# Designing an antibody against a MarR family regulator

The most distinctive residue at this site is an arginine on a strand of the target, long and positively charged, which the starting antibody meets with two acids. The target is a MarR family transcriptional regulator from Actinomycetes, one of a large family of bacterial DNA-binding proteins. Nothing here was measured: the structures are modelled, and each effect was judged by comparing a prediction model's interface scores.

Target: MADHGWTQTSTLTKLQQLIDLSAAAPAAVARREGLSTSELHALRHLAVGPVGPVELARRLGVTTAASSGVVDRLVSHGHVVRRPHAADGRRTEVVLTESGRTEMLRMLAPMFAGLAAMDSALSPADRAVVDRYLDGALAAVRAIT

Starting design, heavy then light chain: VH: QVQLVQSGAEVKKPGESVKVSCKASGYDFTEYQMHWVRQAPGQGLEWMGWINPSSGRTQYNEKFKGRVTITADKSTSTAYMELSSLRSEDTAVYYCARWSASYDYWGQGTTVTVSS VL: DIQMTQSPSSLSASVGDRVTITCKASQNVYGLLAWYQQKPGKAPKLLISSFGKLQSGVPSRFSGSGSGTDFTLTISSLQPEDFATYFCQQNYEYPTTFGQGTKVEIK

Predicted structure:
């Protein structure tokens, strides 16, 4: 390890800390709100748009039976509904309700407010530097995915 | 479009109950929480509770502890708020309001007067 | 519970005036704050939703700003239809709570 020429810079240390904290954050929020980590993970996927049950299971990395259980619990909370697919009524999709969207926003608001304040303080020049750094970090992580 | 129509004014005696209805139209009733908010004469607004019509889940303001019950009937797109053991200080206008991170649509209000 | 304190309680202004109303929360509400307008005998009307978002159909003379615990509603050029009572509301935690109101009157 030491002979790889790795230098632990302050930016690399903070990037590692952010990755570790981001991996832990869903569990902390889930415990506060009485949700499993799978349920919170499902909500994050559904915030982008409706998802079919099989595709949701694939995104969660679980069986379709396990995914169905996650959805059932989210339905019981009122955060999602199952609906016929708009283009093909035989198919089903899982959809975040507006009530689910607004509750997820409340749960994550402290993080979003902090990130927005930090990001809005960047000058255009500083933003360009940060963009280049993050692009490089994304490329490095994608190399092993 | 979106419309919330409440039941008419009520006059009650202390110790009685009142049940106010709120009929929703122009949107999918099950997608949004319905909240109940009251306003005593010359006073500010006070949140009473909400219902999620899709799940039936509710949450109530602790101030009303056991006196308020909120229900919904999906088949008629109607929410109900019942306040029991009425007191003179419960005299207020009672509103239903649709929740979307804030209250984007309100019912017209229902005046409840509690007097002996 | 989060206490919401508005100032002033009332103000008198003329058409064309710039009006500012402030709202202070007893703790951080993380931008989850709304502003409502209420005219006598009417239900409140939403003006500004969370993060200062102007509602569709609300004139651009209304704006919301602020963060943390301190928020401001600004009416850049007061119009005759703007004489009303204004309320702020925090939507971060239950019970959701309102300021006591600010009455804007004709001078």
């Amino acid at each position: 390890m030491a002979d790889h020429g790795w230098t632990q810079t302050s930016t690399l240390t903070k990037l590692q800390q952010l990755i570790d904290l981001s991996a832990a954050a869903p569990a902390a929020v889930a415990r506060r709100e009485g949700l499993s980590t799978s349920e919170l993970h499902a909500l994050r996927h559904l915030a982008v748009g409706p998802v079919g049950p099989v595709e949701l299971a694939r995104r969660l990395g679980v069986t379709t039976a396990a995914s169905s259980g996650v959805v059932d619990r989210l339905v019981s909370h009122g955060h999602v509904v199952r609906r016929p697919h708009a283009a093909d009524g035989r198919r089903t999709e899982v959809v975040l309700t507006e009530s689910g969207r607004t509750e997820m926003l409340r749960m994550l608001a402290p993080m979003f407010a902090g990130l927005a304040a930090m990001d809005s303080a960047l000058s255009p020049a500083d933003r360009a530097v940060v963009d280049r750094y993050l692009d490089g970090a994304l490329a490095a992580v994608r190399a092993i995915t | 479009q979106v419309q919330l129509v409440q039941s008419g004014a009520e006059v009650k005696k202390p110790g009685e109950s009142v049940k106010v209805s709120c009929k929703a139209s122009g949107y999918d009733f099950t997608e949004y929480q319905m909240h109940w908010v009251r306003q005593a004469p010359g006073q500010g607004l006070e949140w009473m509770g909400w219902i999620n019509p899709s799940s039936g889940r509710t949450q109530y303001n602790e101030k009303f502890k056991g006196r308020v019950t909120i229900t919904a009937d999906k088949s008629t797109s109607t929410a109900y708020m019942e306040l029991s053991s009425l007191r003179s200080e419960d005299t207020a206008v009672y509103y239903c309001a649709r929740w979307s991170a804030s209250y984007d649509y309100w019912g017209q209000g229902t005046t409840v007067t509690v007097s002996s | 519970d989060i206490q919401m304190t508005q100032s002033p309680s009332s103000l008198s202004a003329s058409v064309g005036d710039r009006v500012t109303i402030t709202c202070k929360a007893s703790q951080n509400v993380y931008g989850l704050l709304a502003w409502y307008q209420q005219k006598p005998g009417k239900a409140p009307k939403l003006l500004i939703s969370s993060f200062g978002k102007l509602q569709s159909g609300v004139p651009s003379r209304f704006s919301g700003s602020g963060s943390g615990t301190d928020f401001t509603l600004t009416i850049s050029s007061l119009q005759p239809e703007d004489f009303a009572t204004y309320f702020c509301q925090q939507n971060y935690e239950y019970p959701t709570t309102f300021g006591q109101g600010t009455k804007v009157e004709i001078k």

Numbering is sequential along each chain. The arginine is Arg83, and heavy Asp28 and Glu31 both form salt bridges with it. Nearby, the heavy chain runs along the target's Thr97, Glu98 and Ser99. The light chain covers a helix, with Tyr30 on Ala109, Pro110 and Ala113, and Leu32 on Arg106 and Ala109.

**Round 1.** The mutations were heavy glutamate 31 to methionine, heavy alanine 101 to leucine and light leucine 32 to methionine. Together they are predicted to stabilize the complex, and the variant became the new parent. Glu31 gave up its salt bridge with Arg83, while Met31 packed on Thr97 and kept the backbone pairing with Glu98 and Ser99. Leu101 packed on Thr102 and Leu105, where Ala101 had made only slight contact. Met32 kept the contacts of Leu32. The larger hydrophobic side chain at 101 may have helped repay the lost charge pair, though the three were not separated.

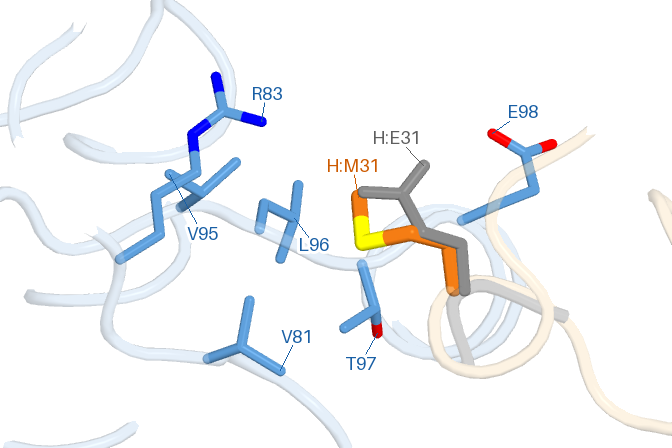
Heavy glutamate 31 to methionine, with the old side chain gray, the new one orange and target residues including Arg83, Thr97 and Glu98 blue. Throughout, dashed lines are the polar contacts of just the one model drawn; the description keeps to bonds found in a majority of the models.

**Round 2.** Heavy leucine 101 to phenylalanine was paired with light tyrosine 30 to leucine. The pair is expected to hurt, so the parent stayed. Phe101 still packed on Thr102 and Leu105. Leu30 reached Phe112 and Ala113 but lost Ala109 and Pro110, and light Met32 lost its packing on Arg106 and Ala109. A likely contributor is that leucine is smaller than tyrosine and has no aromatic ring to cover the helix.

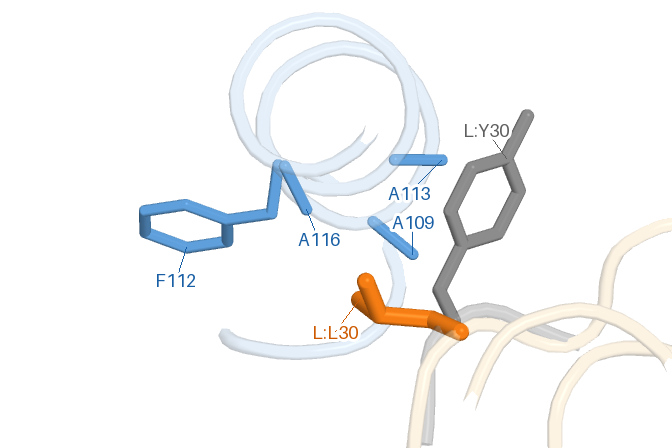
Light tyrosine 30 to leucine near Ala109, Phe112 and Ala113, with the old binder laid onto the new pose.

**Round 3.** Three mutations came together: heavy asparagine 52 to leucine, light asparagine 91 to aspartate and light tyrosine 92 to glutamate. This variant underperforms the parent in silico by a wide margin and was dropped. Asn52 had hydrogen bonded to Ser99 and the backbone of Gly78; Asn91 and Tyr92 had used their backbones to hydrogen bond with Arg106, and Tyr92 also packed on Pro110. The model placed none of the three replacements reliably. Acids near Arg106 look reasonable on charge alone, so the contacts do not explain the size of the drop.

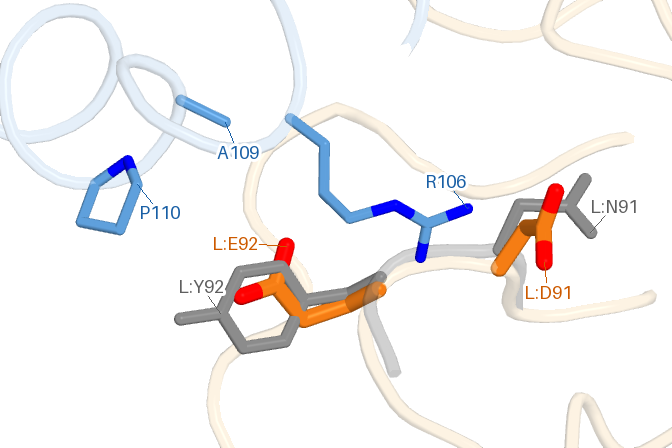
Light asparagine 91 to aspartate and tyrosine 92 to glutamate near Arg106, Ala109 and Pro110, with the variant laid onto the earlier design's pose.

**Round 4.** Next came heavy methionine 31 to aspartate and light tyrosine 94 to lysine. The predicted effect was close to neutral, and the parent was kept. Asp31 held the backbone pairing, packed on Thr97 and Glu98, and added a side-chain hydrogen bond to the backbone of Glu98. Tyr94 had hydrogen bonded to and packed on Arg106; Lys94 instead formed a salt bridge with Glu103. Its attraction to Glu103 may have been offset by repulsion from nearby Arg106.

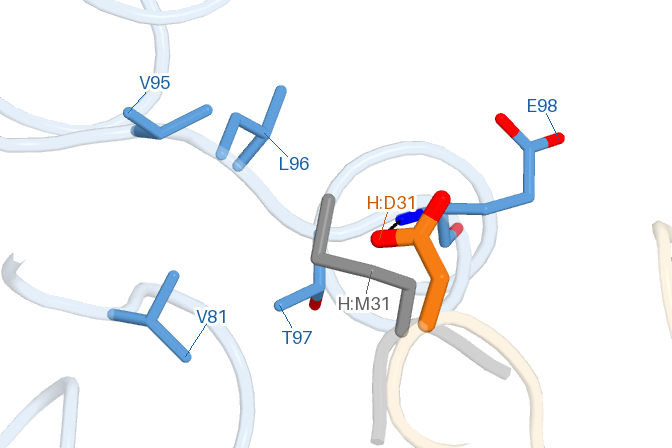
Heavy methionine 31 to aspartate beside Val81, Thr97 and Glu98.

**Round 5.** Heavy methionine 31 to lysine was combined with light tyrosine 30 to methionine. The combination is predicted to destabilize the complex severely, leaving the parent in place. Met31 had packed on Thr97, and Tyr30 on Ala109, Pro110 and Ala113; neither replacement settled into a dependable position. One plausible factor is the positive charge of lysine, brought into the neighborhood of Arg83.

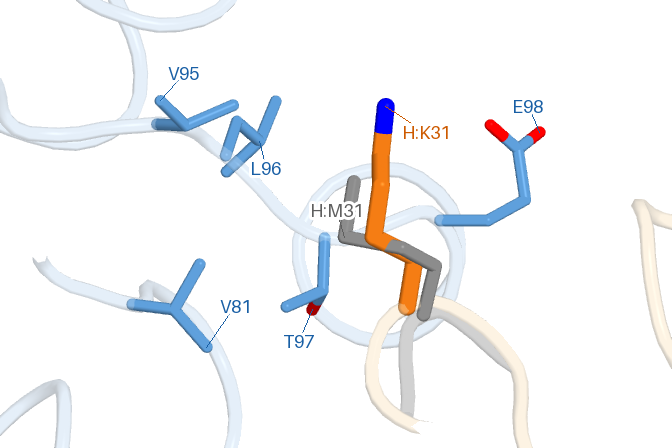
Heavy methionine 31 to lysine beside Val81, Thr97 and Glu98.

**Round 6.** Heavy methionine 31 to aspartate returned, now with heavy leucine 101 to alanine. In silico this variant roughly matched the parent, which was retained. Asp31 made the same contacts as in round 4. Ala101 kept Thr102 but lost Leu105, and light Asn91 and Tyr94 lost their contacts with Arg106. The extra hydrogen bond from Asp31 may have compensated for the smaller side chain at 101.

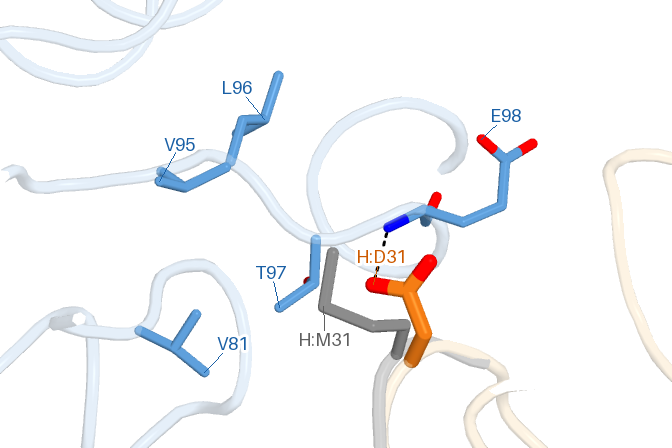
Heavy methionine 31 to aspartate, shown with Val95, Thr97 and Glu98.

**Round 7.** The mutations were heavy serine 100 to asparagine and light tyrosine 30 to methionine. They are expected to hurt, and the parent was unchanged. Ser100 had hydrogen bonded to Glu98; Asn100 lost that and only grazed Thr102. Met30 kept all three of tyrosine's packing partners, Ala109, Pro110 and Ala113. The missing polar contact with Glu98 is therefore a reasonable suspect, though not an isolated one.

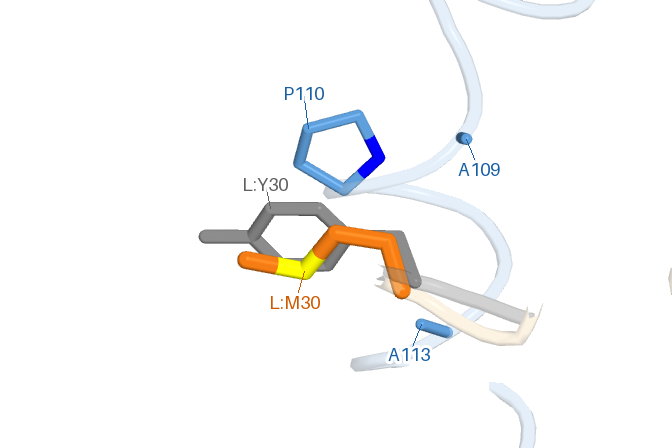
Light tyrosine 30 to methionine against Ala109, Pro110 and Ala113.

**Round 8.** Heavy glutamine 33 to methionine was tried with heavy leucine 101 to histidine. The variant underperforms in silico, so the parent carried on. Met33 still packed on Ser99, and His101 still packed on Thr102 and Leu105. The losses appeared on the light chain, where Asn91, Tyr92 and Tyr94 all gave up hydrogen bonds to Arg106. Histidine is more polar than leucine and may suit Leu105 less well, but that would not by itself account for the distant losses.

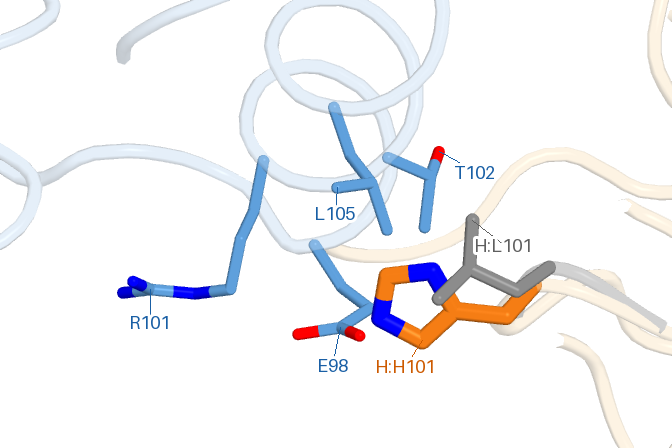
Heavy leucine 101 to histidine near Glu98, Thr102 and Leu105.

**Round 9.** Heavy threonine 30 to isoleucine and heavy asparagine 52 to isoleucine were introduced together. The pair outperforms the parent in silico and replaced it. Ile30 made slight contact with Val81 and Thr97, where Thr30 had only brushed Thr97. Ile52 gave up the hydrogen bonds to Ser99 and the backbone of Gly78, but packed on Gly78. Heavy Gln33 gained a hydrogen bond to Ser99, and Arg57 gained one to the backbone of His77. Greater hydrophobic contact may have outweighed the polar contacts lost at 52.

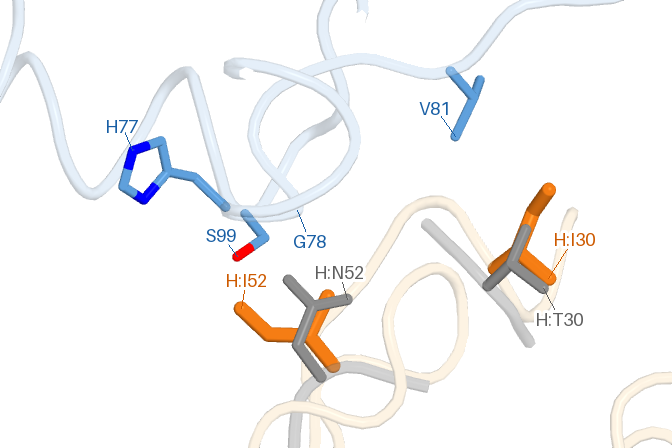
Heavy threonine 30 to isoleucine and asparagine 52 to isoleucine near His77, Gly78, Val81 and Ser99.

**Round 10.** Heavy tyrosine 32 to proline joined heavy isoleucine 52 to phenylalanine. No clear change is predicted, and the parent stood. Pro32 still packed on Glu98, as Tyr32 had, and Phe52 packed on Ser99 as well as Gly78. Gln33 exchanged its hydrogen bond to Ser99 for one to Glu103, and heavy Ser100 lost its packing on Glu98. The wider reach of the larger Phe52 was perhaps balanced by such losses.

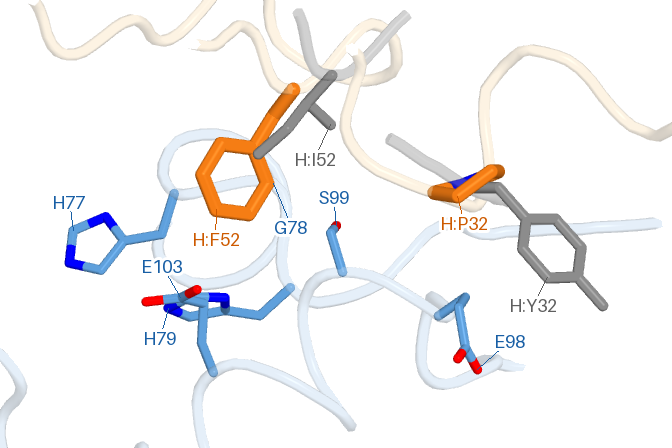
Heavy tyrosine 32 to proline and isoleucine 52 to phenylalanine near Gly78, Glu98 and Ser99.

**Round 11.** Heavy methionine 31 to lysine was tested with heavy glutamine 33 to histidine. A large destabilization is predicted, and the parent was not replaced. His33 kept both the hydrogen bond to Ser99 and the packing on it. Lys31 kept the backbone pairing with Glu98 and Ser99, but its charge now sat close to Arg83. Repulsion between these two positive side chains is the likeliest reason the contacts offer.

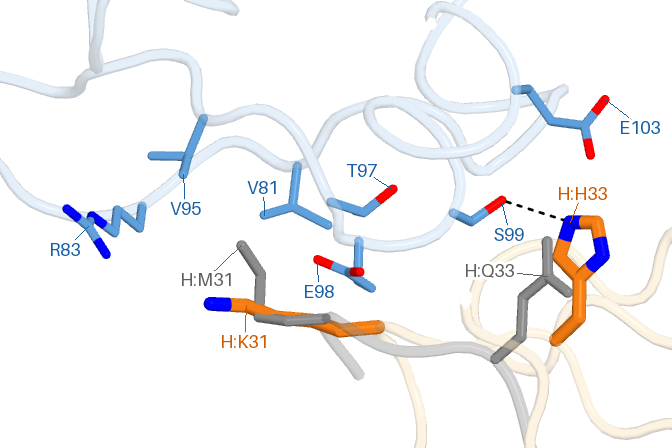
Heavy methionine 31 to lysine and glutamine 33 to histidine near Arg83, Glu98 and Ser99.

**Round 12.** This variant carried heavy tyrosine 32 to methionine, light tyrosine 30 to alanine and light tyrosine 92 to arginine. It is expected to hurt, and the parent remained. Met32 still packed on Glu98. Ala30 held Ala109 and Pro110 but lost Ala113. Arg92 kept its packing on Pro110 and hydrogen bonded to Arg106 through both backbone and side chain, though it no longer packed on that residue. Alanine's small size probably left the helix less well covered.

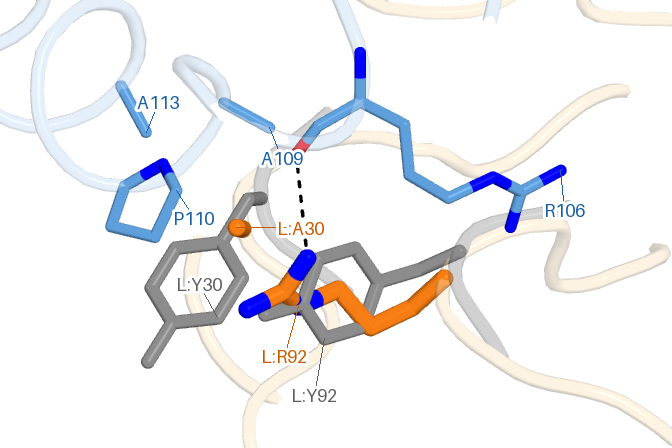
Light tyrosine 30 to alanine and tyrosine 92 to arginine near Arg106, Ala109, Pro110 and Ala113.

**Round 13.** Heavy serine 100 to glutamine was paired with light phenylalanine 51 to tyrosine. The computed result was level with the parent, which stayed. Gln100 kept the hydrogen bond to Glu98 but not the packing. Tyr51 touched Ala109 lightly, where Phe51 had no lasting contact. Retaining a polar partner for Glu98 may explain why so little changed.

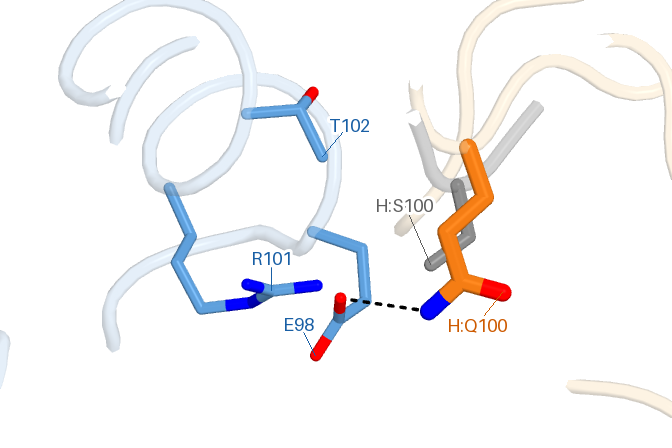
Heavy serine 100 to glutamine near Glu98, Arg101 and Thr102.

**Round 14.** Heavy tryptophan 99 to glutamate came with light threonine 96 to phenylalanine. Neither gain nor loss is predicted, so the parent was kept. Trp99 had hydrogen bonded to Thr102; Glu99 packed there and formed a salt bridge with Arg106, on which Phe96 also packed. Meanwhile, heavy Leu101 lost its packing on Thr102 and Leu105. That loss may have cancelled the benefit of the new charge pair.

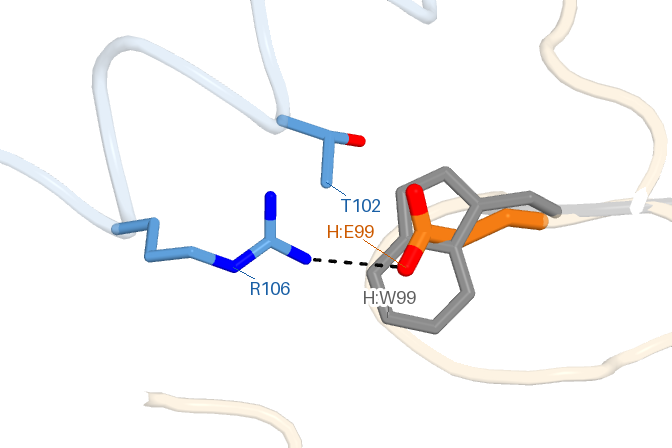
Heavy tryptophan 99 to glutamate near Thr102 and Arg106.

**Round 15.** The mutations were heavy tryptophan 99 to tyrosine and light tyrosine 94 to arginine. They are predicted to stabilize the complex, and the variant became the parent. Tyr99 touched Glu98, Thr102 and Glu103 only lightly, without tryptophan's hydrogen bond to Thr102. Arg94, replacing a tyrosine with no lasting contact, formed a salt bridge with Glu103 despite lying close to Arg106. Heavy Gln33 also gained a hydrogen bond to Glu103. The new charge pair may have helped, yet Lys94 made a similar one in round 4 without a gain, so the credit is uncertain.

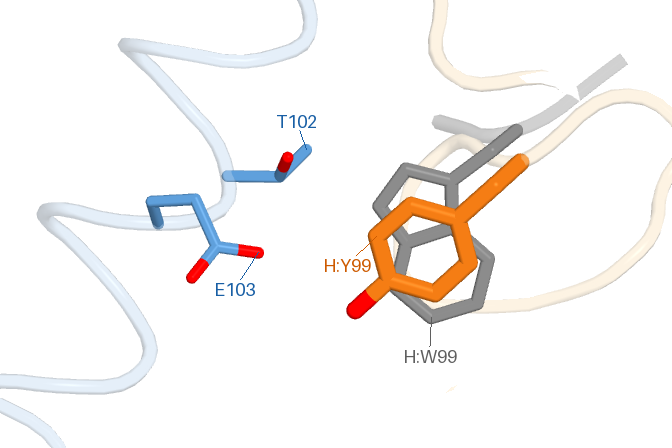
Heavy tryptophan 99 to tyrosine near Thr102 and Glu103.

**Round 16.** Heavy tyrosine 32 to asparagine was combined with heavy serine 100 to aspartate. The model sees little difference, and the parent held. Asn32 still packed on Glu98. Asp100 lost serine's hydrogen bond to Glu98 and sat near that like charge, but formed a salt bridge with Arg101. Attraction on one side and repulsion on the other may roughly cancel.

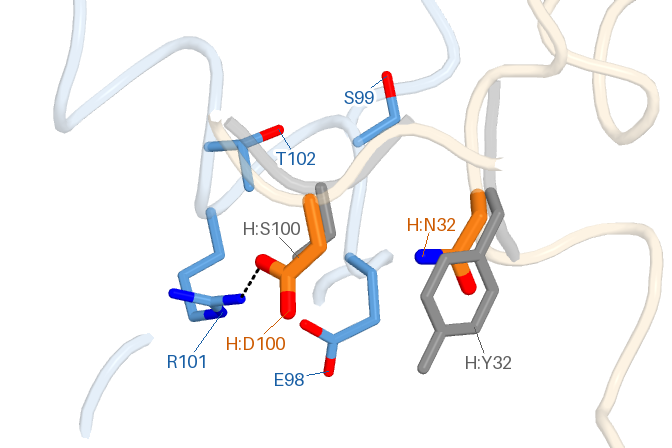
Heavy tyrosine 32 to asparagine and serine 100 to aspartate near Glu98, Ser99 and Arg101.

The best design overall is the variant from round 15, predicted to be far better than the starting antibody.

Final design, heavy then light chain: VH: QVQLVQSGAEVKKPGESVKVSCKASGYDFIMYQMHWVRQAPGQGLEWMGWIIPSSGRTQYNEKFKGRVTITADKSTSTAYMELSSLRSEDTAVYYCARYSLSYDYWGQGTTVTVSS VL: DIQMTQSPSSLSASVGDRVTITCKASQNVYGMLAWYQQKPGKAPKLLISSFGKLQSGVPSRFSGSGSGTDFTLTISSLQPEDFATYFCQQNYERPTTFGQGTKVEIK

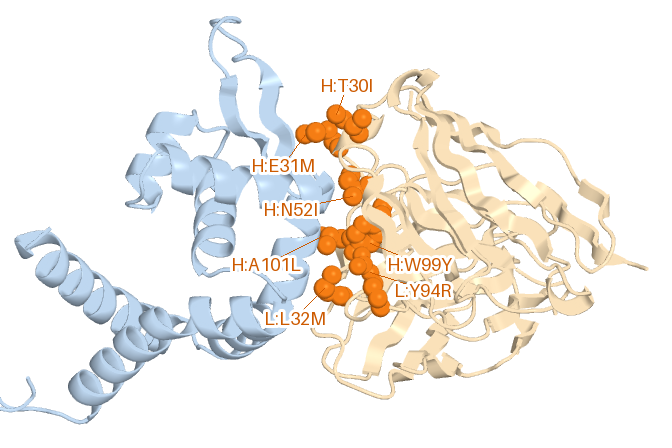
The whole final complex, with the target pale blue, the binder pale orange and the side chains that differ from the start shown as orange spheres.

## What this target wants from a binder

The predictions favor a heavy chain that keeps Asp28 on Arg83 and pairs its backbone at 31 with Glu98 and Ser99. At 31, methionine served well and aspartate was tolerated, but lysine coincided with a large drop both times, so positive charge near Arg83 is best avoided. Position 52 can be hydrophobic: isoleucine arrived with a gain, and phenylalanine was neutral. At 100, a small or polar side chain that can hydrogen bond to Glu98 is a sensible choice. Leucine at 101 suits Thr102 and Leu105, although alanine was tolerated alongside Asp31.

On the light chain, the predictions favor keeping Tyr30 over Ala109, Pro110 and Ala113; leucine, methionine and alanine there all appeared in weaker variants, always with other mutations. Tyr92 is also worth keeping against Pro110, with the same caution. At 94, a positive side chain can reach Glu103, with arginine in the best design, but Arg106 is close enough to limit the benefit.